# Antibody Fv variants against a PRC-barrel domain protein

The target was a PRC-barrel domain-containing protein from the TACK group of archaea.

Target sequence: MARKISELYEMQVYTSDGQYLGITEDFVFDDVEGKLAALVVSTGRRGEKRTIPYDAVKACKDIYIVQV

Starting Fv: VH: QVQLQQSGPRLVRPSQTLSLTCAISGDSVSRSMIIWSWIRQSPSRGLEWLGRTFYKSSWINDYAVSVKSRITVNPDTSRNQFTLQLNSVTPEDTALYYCARSPKPGKPGEEDDFEYWGQGTLVTVSS VL: QSALTQPASVSGSPGQSITISCTGTSSDINPDGGFNWYQQHPDKAPKVLLYGDSKRESGVSSRFSGSKSGNTASLTISGLQAEDQADYHCSSATKNGQVVFGGGTKLTVL

Predicted complex (target, then binder):
């Protein structure tokens, strides 16, 4: 089922082994392939960020689960 | 630059409501996960956190146990400000009041670190 | 009584190092909350120096450092200077999400 991108902001992100990584802040869109290429995760209180390739996403419902 | 400008009356009678306003420039009160807080300071009690408001899918408020029955903190998105109301004041509520901003937490359970503070408003509660 | 205990005052001479302690109780303080430190000069609002036990706010001198052992946080100021004379406050979170401050420490530079 399709979801608006606006619904995917501010989601908690965990690793597949249950470790908290942070909150989704932004997304990288591949305009050639027409799909999400990465998610940008806010990982700290002073603007620390991590970009995770979208092929690392294992699940996305109420939270993101990523394998990194 | 983020700036917090406080306003409100400096003298309040016992049993009345203390109301203060914190106007925000350089940021938005509705910016998701950013925390807007009220803190007061007195010689006898030092710094005391009073409560906070922040937006995450909806507005959330958290209040200090000591004032929870009397306090309200309200965001005002149209004026880009947030307010403190403290009901039924006594002379024990005389203090220097500050508003403050905290960044979103890096993980669940992290304490708010108050990175920006208003200029302070000395409020006297007296007959 | 404050949930965080600080000494009321500390003094030191220019060039020395001093340490200010901040001790909480394990029953009240959230171990995941971290400790923050604020400097307050007379008639000024507090200014954050350190957050998350030891992380220095941008623009704060490396003479300021922080650490934690158990429920005791420590602020160390090395190379003490006259402008370091101020009040210093620690803060942390309780297990039920309350923010608590220590009673404050007045630092005098002699």
């Amino acid at each position: 089922m399709a979801r608006k991108i606006s619904e995917l902001y501010e989601m908690q992100v965990y690793t597949s082994d249950g470790q908290y990584l942070g909150i989704t802040e932004d997304f990288v869109f591949d305009d050639v392939e027409g799909k999400l290429a990465a998610l940008v995760v806010s990982t700290g209180r002073r603007g620390e960020k991590r970009t995770i390739p979208y092929d690392a996403v294992k699940a996305c419902k109420d939270i993101y689960i990523v394998q990194v | 630059q983020v700036q917090l400008q406080q306003s409100g009356p400096r003298l309040v009678r016992p049993s009345q409501t203390l109301s203060l306003t914190c106007a925000i420039s350089g940021d938005s009160v509705s910016r998701s996960m950013i925390i807007w807080s009220w803190i007061r300071q007195s010689p006898s009690r030092g710094l005391e956190w009073l409560g906070r408001t922040f937006y995450k899918s909806s507005w959330i408020n958290d209040y200090a146990v000591s004032v929870k029955s009397r306090i309200t903190v309200n965001p005002d998105t149209s004026r880009n400000q947030f307010t403190l109301q403290l009901n039924s004041v006594t002379p024990e509520d005389t203090a220097l009041y500050y508003c403050a901003r905290s960044p979103k937490p890096g993980k669940p359970g992290e304490e708010d670190d108050f990175e920006y503070w208003g200029q302070g408003t000395l409020v006297t509660v007296s007959s | 009584q404050s949930a965080l205990t600080q000494p009321a005052s500390v003094s030191g001479s220019p060039g020395q190092s001093i340490t200010i302690s901040c001790t909480g109780t394990s029953s009240d303080i959230n171990p995941d909350g971290g400790f923050n430190w604020y400097q307050q000069h007379p008639d000024k609002a507090p200014k954050v120096l350190l957050y998350g036990d030891s992380k220095r706010e941008s623009g704060v001198s490396s003479r300021f450092s922080g650490s934690k052992s158990g429920n005791t946080a420590s602020l160390t100021i090395s190379g003490l200077q006259a402008e370091d004379q101020a009040d210093y406050h620690c803060s942390s979170a309780t297990k039920n999400g309350q923010v608590v401050f220590g009673g404050g420490t007045k630092l005098t530079v002699l």

The site covered Ser6 in a helix of the target, the strand residues Glu10, Gln12, Gly22 through Asp26 and Ser42, and the loop residues Tyr9, Tyr20 and Thr43 through Arg46. Binder residues are marked VH or VL, and numbering is sequential along each chain rather than following an antibody scheme. All structures and outcomes here were predicted by computation; none was measured.

## VH Pro103Lys

VH Pro103Lys, in CDR-H3, ranked about the same as the starting design. It traded a rigid ring for a flexible, positively charged side chain, but neither Fv could be placed on the target reliably, so there were no contacts to compare. The proline stayed.

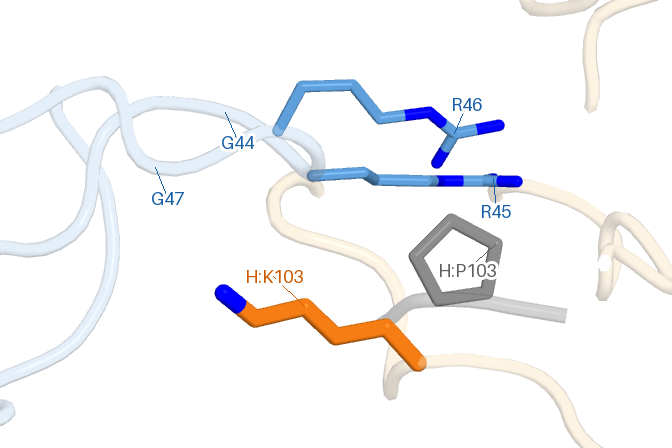
VH Pro103Lys is shown with the old side chain in gray, the new one in orange, and target Gly44, Arg45, Arg46 and Gly47 in blue. The close-ups each come from a single predicted structure, whose polar contacts are dashed; the text follows the consensus of the predictions, so the two can differ.

## VH Gly106Val

With VH Gly106Val, also in CDR-H3, the design ranked far better than the start. The Fv now had a defined position on the target: VH Val106 made a backbone hydrogen bond to target Tyr20 and rested against target Thr43, Gly44 and Arg45.

Glycine leaves a loop free to adopt many shapes, whereas valine branches close to the backbone and restricts it. That restraint, together with a compact surface to set against the target loop, probably helped CDR-H3 settle. This variant became the best design so far.

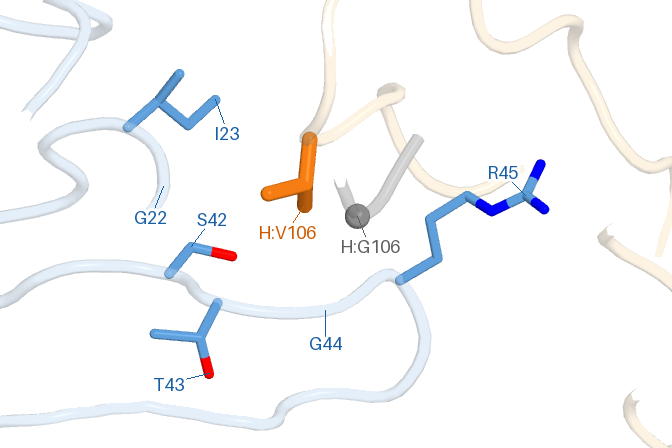
VH Gly106Val is shown with target Gly22, Ile23 and Ser42 through Arg45.

## VH Glu111Ala

The CDR-H3 edit VH Glu111Ala left the ranking essentially unchanged. Glutamate and alanine both made a backbone hydrogen bond to target Arg45, which suggests that the main chain did the work here and the acidic side chain was dispensable. The edit was not carried forward from this variant.

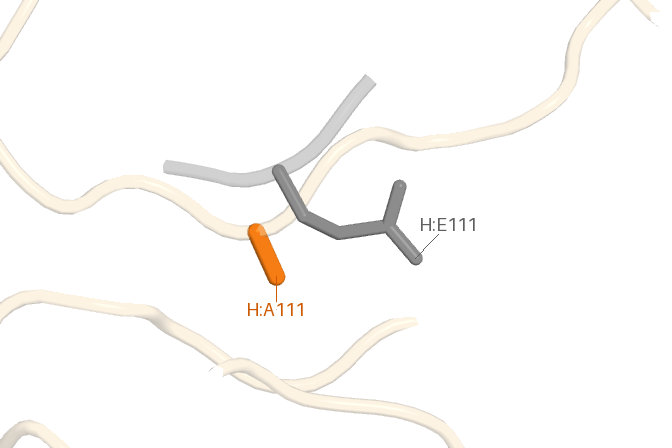
VH Glu111Ala is shown with no target residue near enough to be drawn.

## VH Phe54Arg

VH Phe54Arg, in CDR-H2, ranked better than the best design so far. The phenylalanine had made no consistent contact with the target, while the arginine formed a salt bridge with target Glu10. A long, basic side chain apparently suited this acidic spot better than an aromatic ring.

Elsewhere, VH Lys104 came to lie against target Ile23, and VL Tyr51 against target Arg45. That arginine lost its packing with VH Val106 and its salt bridge with VH Glu110, so the outcome reflected a mix of gains and losses. The edit was kept.

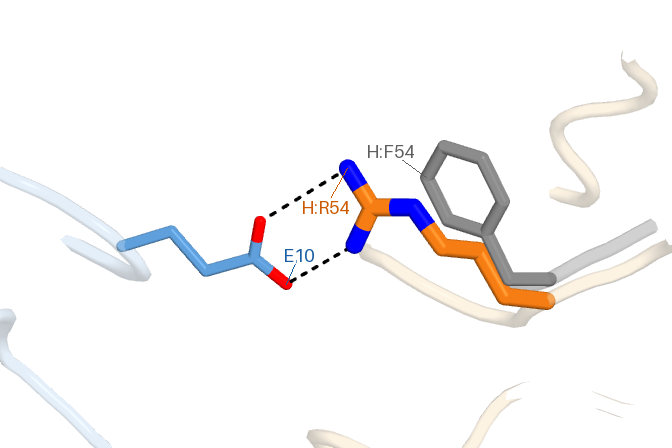
VH Phe54Arg is shown with target Glu10.

## VH Glu110Tyr

The variant carrying VH Glu110Tyr in CDR-H3 ranked far worse. The glutamate had only grazed target Arg45 in the best design so far, and the tyrosine found no lasting contact, so the local change alone explained little.

The larger changes were nearby. VH Glu111 lost its backbone hydrogen bond to target Arg45, and VH Asp113 lost its salt bridge with target Arg46, while VH Glu115 and VL Glu57 picked up salt bridges with target Arg45. Removing the acid may have rearranged the charge network around these arginines. The glutamate was retained.

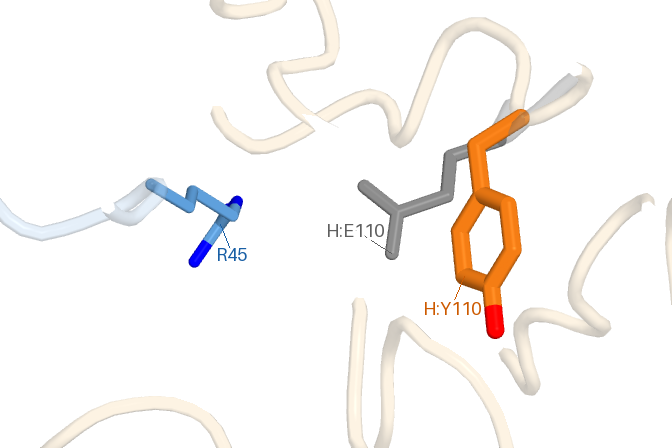
VH Glu110Tyr is shown with target Arg45.

## VH Lys107Phe

VH Lys107Phe, in CDR-H3, ranked about level with the best design so far. The lysine had brushed target Tyr20, and the phenylalanine packed against it. Pairing aromatic rings is often favorable, but here the closer contact brought no clear predicted benefit, and the lysine stayed.

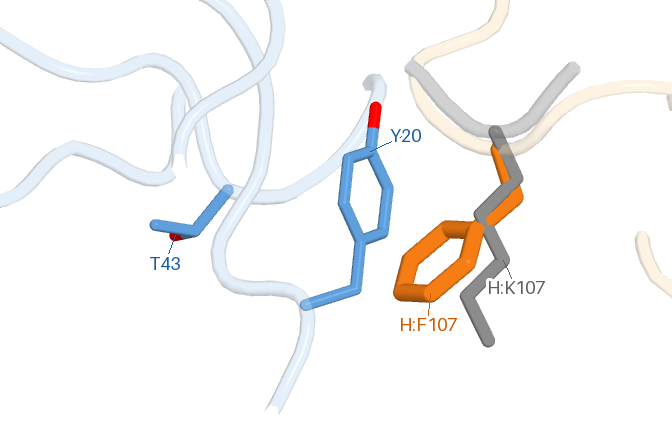
VH Lys107Phe is shown with target Tyr20 and Thr43.

## VH Glu111Trp/VL Gly52Trp

Together, VH Glu111Trp/VL Gly52Trp ranked worse. In CDR-H3, VH Trp111 preserved the backbone hydrogen bond to target Arg45. In CDR-L2, VL Gly52 had lightly touched that arginine, and the tryptophan replacing it had no stable target contact.

Target Arg45 gained packing with VH Val106 and VH Glu110, plus a salt bridge with the latter, so the contacts did not explain the decline. The added bulk may have been hard to accommodate, but neither edit could be blamed individually. Both were dropped.

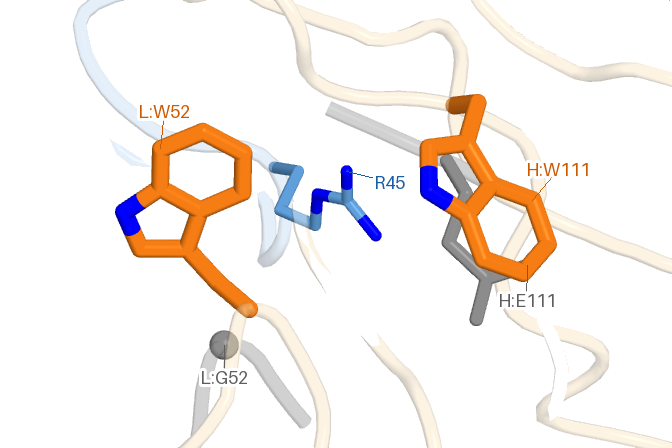
VH Glu111Trp/VL Gly52Trp is shown with target Arg45.

## VH Val106Thr/VH Glu111Ala

The CDR-H3 pair VH Val106Thr/VH Glu111Ala ranked better. Like the valine, the threonine made a backbone hydrogen bond to target Tyr20 and sat against target Ser42, Thr43 and Gly44, although packing with target Gly22 was lost. VH Ala111 kept the backbone hydrogen bond to target Arg45, and VH Glu110 regained its salt bridge with that residue.

Threonine has valine's branched shape with a hydroxyl in place of a methyl, which may suit this polar stretch. The alanine edit had been neutral alone, hinting that threonine mattered, but that comparison preceded VH Phe54Arg and a joint effect remained possible. Both edits were carried forward.

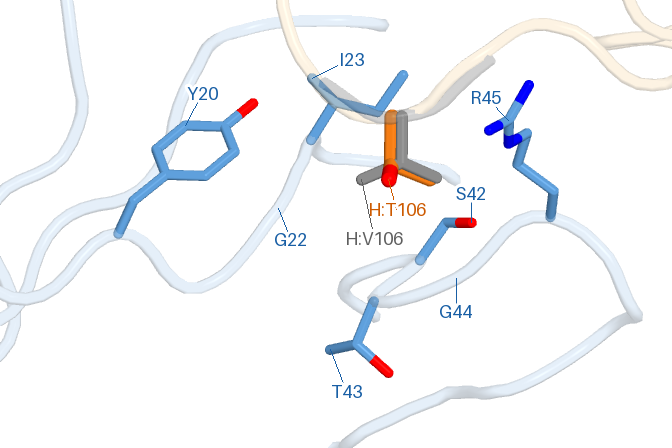
VH Val106Thr is shown with target Tyr20, Gly22, Ile23 and Ser42 through Arg45.

## VH Ser32Arg

After VH Ser32Arg in CDR-H1, the design ranked better. The short serine had no regular partner on the target. The arginine lay against target Tyr9, hydrogen-bonded to the backbone of target Glu25 and formed a salt bridge with target Asp26.

Arginine combines reach, a surface for packing and a charged tip that donates hydrogen bonds in several directions. That combination likely fitted a patch where an aromatic ring lay beside acidic residues. The edit joined the best design so far.

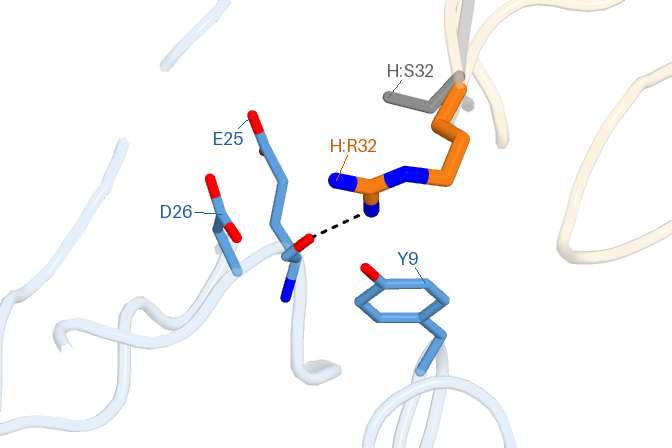
VH Ser32Arg is shown with target Tyr9, Glu25 and Asp26.

## VL Asn36Glu

VL Asn36Glu, in CDR-L1, made no real difference to the ranking. The asparagine's marginal contact with target Arg45 became a salt bridge, and VH Glu110 gained packing against the same arginine. Since target Arg45 already had acidic partners, another may have added little beyond the cost of removing water from it. The edit was not kept.

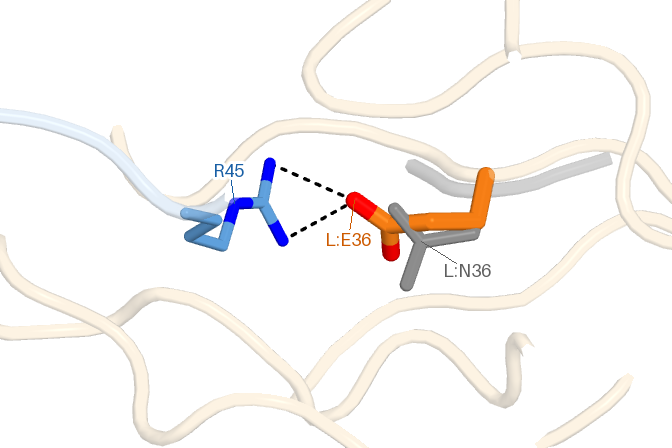
VL Asn36Glu is shown with target Arg45.

## VH Thr106Lys

In CDR-H3, VH Thr106Lys ranked worse. The lysine retained the backbone hydrogen bond to target Tyr20 and the packing along target Ser42 to Gly44. It also reached target Ile23 and hydrogen-bonded to the backbone of target Gly44, while VL Asn36 gained a hydrogen bond to target Arg45.

However, VH Arg32 lost its salt bridge with target Asp26. A long, charged residue may have shifted the Fv enough to cost more there than it gained locally. The threonine stayed.

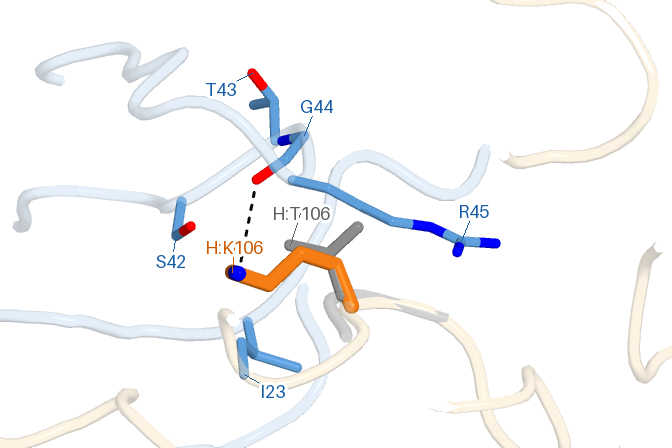
VH Thr106Lys is shown with target Ile23 and Ser42 through Arg45.

## VL Tyr51Glu

The framework edit VL Tyr51Glu ranked far worse. The tyrosine had lain against target Arg45 and Arg46, and the glutamate replaced that packing with a salt bridge to target Arg45. VH Asp113 lost its salt bridges with both arginines, and VH Glu115 lost its bridge with target Arg46.

New packing between VH Asp113 and target Arg45, and a backbone hydrogen bond between VL Arg56 and target Arg46, did not compensate. The ring plausibly held the arginines where the CDR-H3 acids could reach them, whereas a glutamate competed with those acids. The tyrosine was retained.

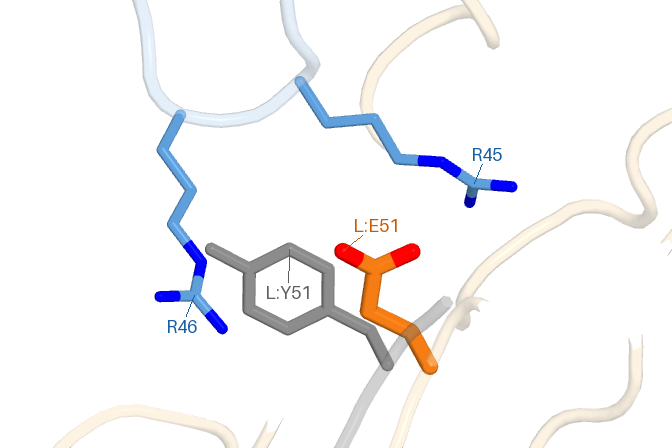
VL Tyr51Glu is shown with target Arg45 and Arg46.

## VH Glu110Lys

Reversing a CDR-H3 charge with VH Glu110Lys gave a variant that ranked far worse. The salt bridge with target Arg45 disappeared, and the lysine made no persistent target contact. Also lost were the backbone hydrogen bond between VH Ala111 and target Arg45 and the salt bridge between VH Asp113 and target Arg46.

VH Glu115 and VL Glu57 paired with target Arg45, and VH Ser57 met target Ser6. The rearrangement around the arginines resembled that seen with tyrosine, pointing to loss of the acid as the likely shared cause. The edit was discarded.

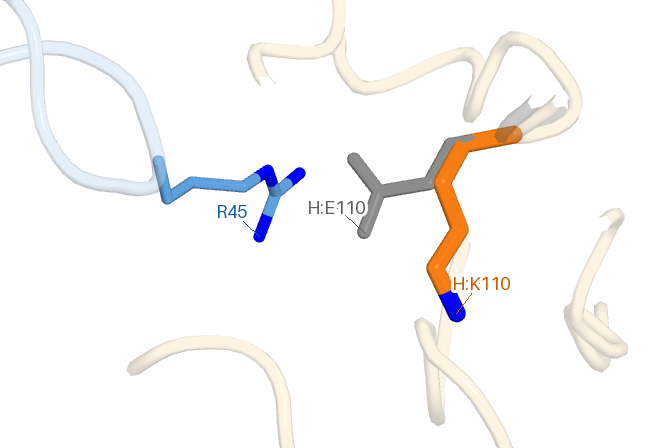
VH Glu110Lys is shown with target Arg45.

## VH Arg32Lys/VH Glu115Ser

VH Arg32Lys/VH Glu115Ser, spanning CDR-H1 and CDR-H3, ranked worse. The lysine only skimmed target Tyr9, Glu25 and Asp26, so keeping the positive charge did not preserve the arginine's interactions in this variant. The serine made faint contact with target Arg46 where the glutamate had formed a salt bridge, and VH Lys56 lost its packing with target Tyr9.

Either edit, or both, could have caused the decline. Neither was carried forward.

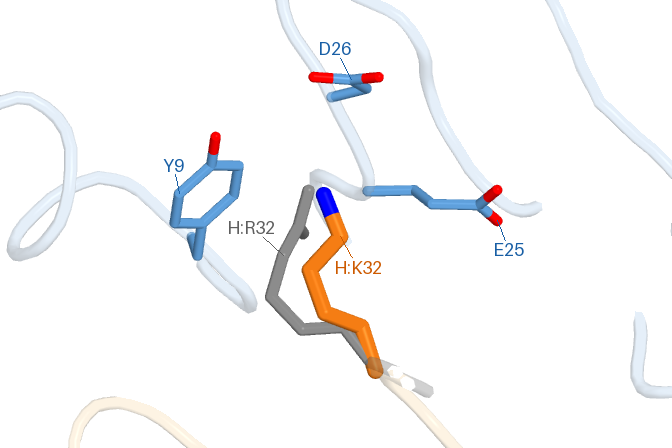
VH Arg32Lys is shown with target Tyr9, Glu25 and Asp26.

## VH Met33Arg

With VH Met33Arg in CDR-H1, the design ranked far worse. The methionine had nestled against target Glu10, Ile23 and Glu25. The arginine packed only against target Glu25, with which it also formed a salt bridge.

Next door, VH Arg32 lost its hydrogen bond to the backbone of target Glu25 and its salt bridge with target Asp26, and VH Lys56 no longer packed against target Tyr9. The position seemed to suit a flexible, nonpolar side chain, and adjacent arginines may have repelled or crowded each other. The methionine stayed.

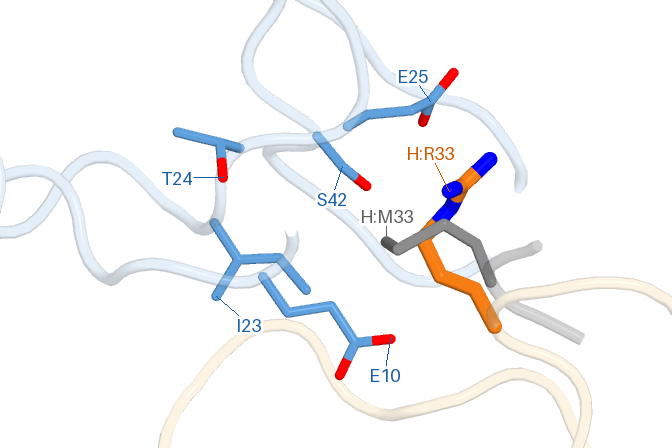
VH Met33Arg is shown with target Glu10, Ile23, Thr24, Glu25 and Ser42.

## The resulting design

The best design overall was the VH Ser32Arg variant, which differed from the start by VH Ser32Arg/Phe54Arg/Gly106Thr/Glu111Ala and left VL unchanged. It ranked far better than the start, and its interface was predicted with confidence.

Final Fv: VH: QVQLQQSGPRLVRPSQTLSLTCAISGDSVSRRMIIWSWIRQSPSRGLEWLGRTRYKSSWINDYAVSVKSRITVNPDTSRNQFTLQLNSVTPEDTALYYCARSPKPTKPGEADDFEYWGQGTLVTVSS VL: QSALTQPASVSGSPGQSITISCTGTSSDINPDGGFNWYQQHPDKAPKVLLYGDSKRESGVSSRFSGSKSGNTASLTISGLQAEDQADYHCSSATKNGQVVFGGGTKLTVL

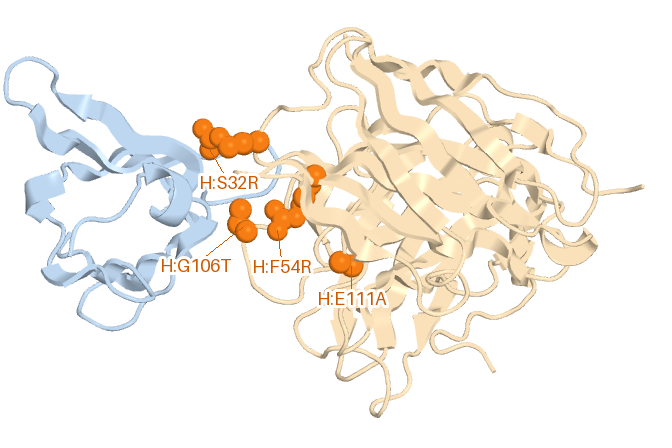
The whole final complex is shown with the target in pale blue, the binder in pale orange, and side chains that differ from the start as orange spheres.

## What this target wants from a binder

The predictions favored basic residues facing the target's acidic strands: VH Arg32 at target Glu25 and Asp26, and VH Arg54 at target Glu10. Alongside them, they preferred nonpolar VH Met33 against target Glu10, Ile23 and Glu25, with VH Lys56 and VH Lys104 adding packing nearby. At VH position 106, they favored a compact, branched residue, threonine or valine, against target Ser42 to Gly44.

Around target Arg45 and Arg46, the favored arrangement combined the aromatic ring of VL Tyr51 with the acids VH Glu110, VH Asp113, VH Glu115 and VL Glu57. Single edits gave the strongest support to VL Tyr51 and VH Glu110. VH position 111 made a backbone contact, and alanine sufficed there.

The predictions argued against glycine or lysine at VH position 106, removing the acid at VH position 110, and the paired tryptophans at VH position 111 and VL position 52. They also disfavored trading packing for charge at VH Met33 or VL Tyr51, where each new salt bridge came at the expense of established contacts nearby.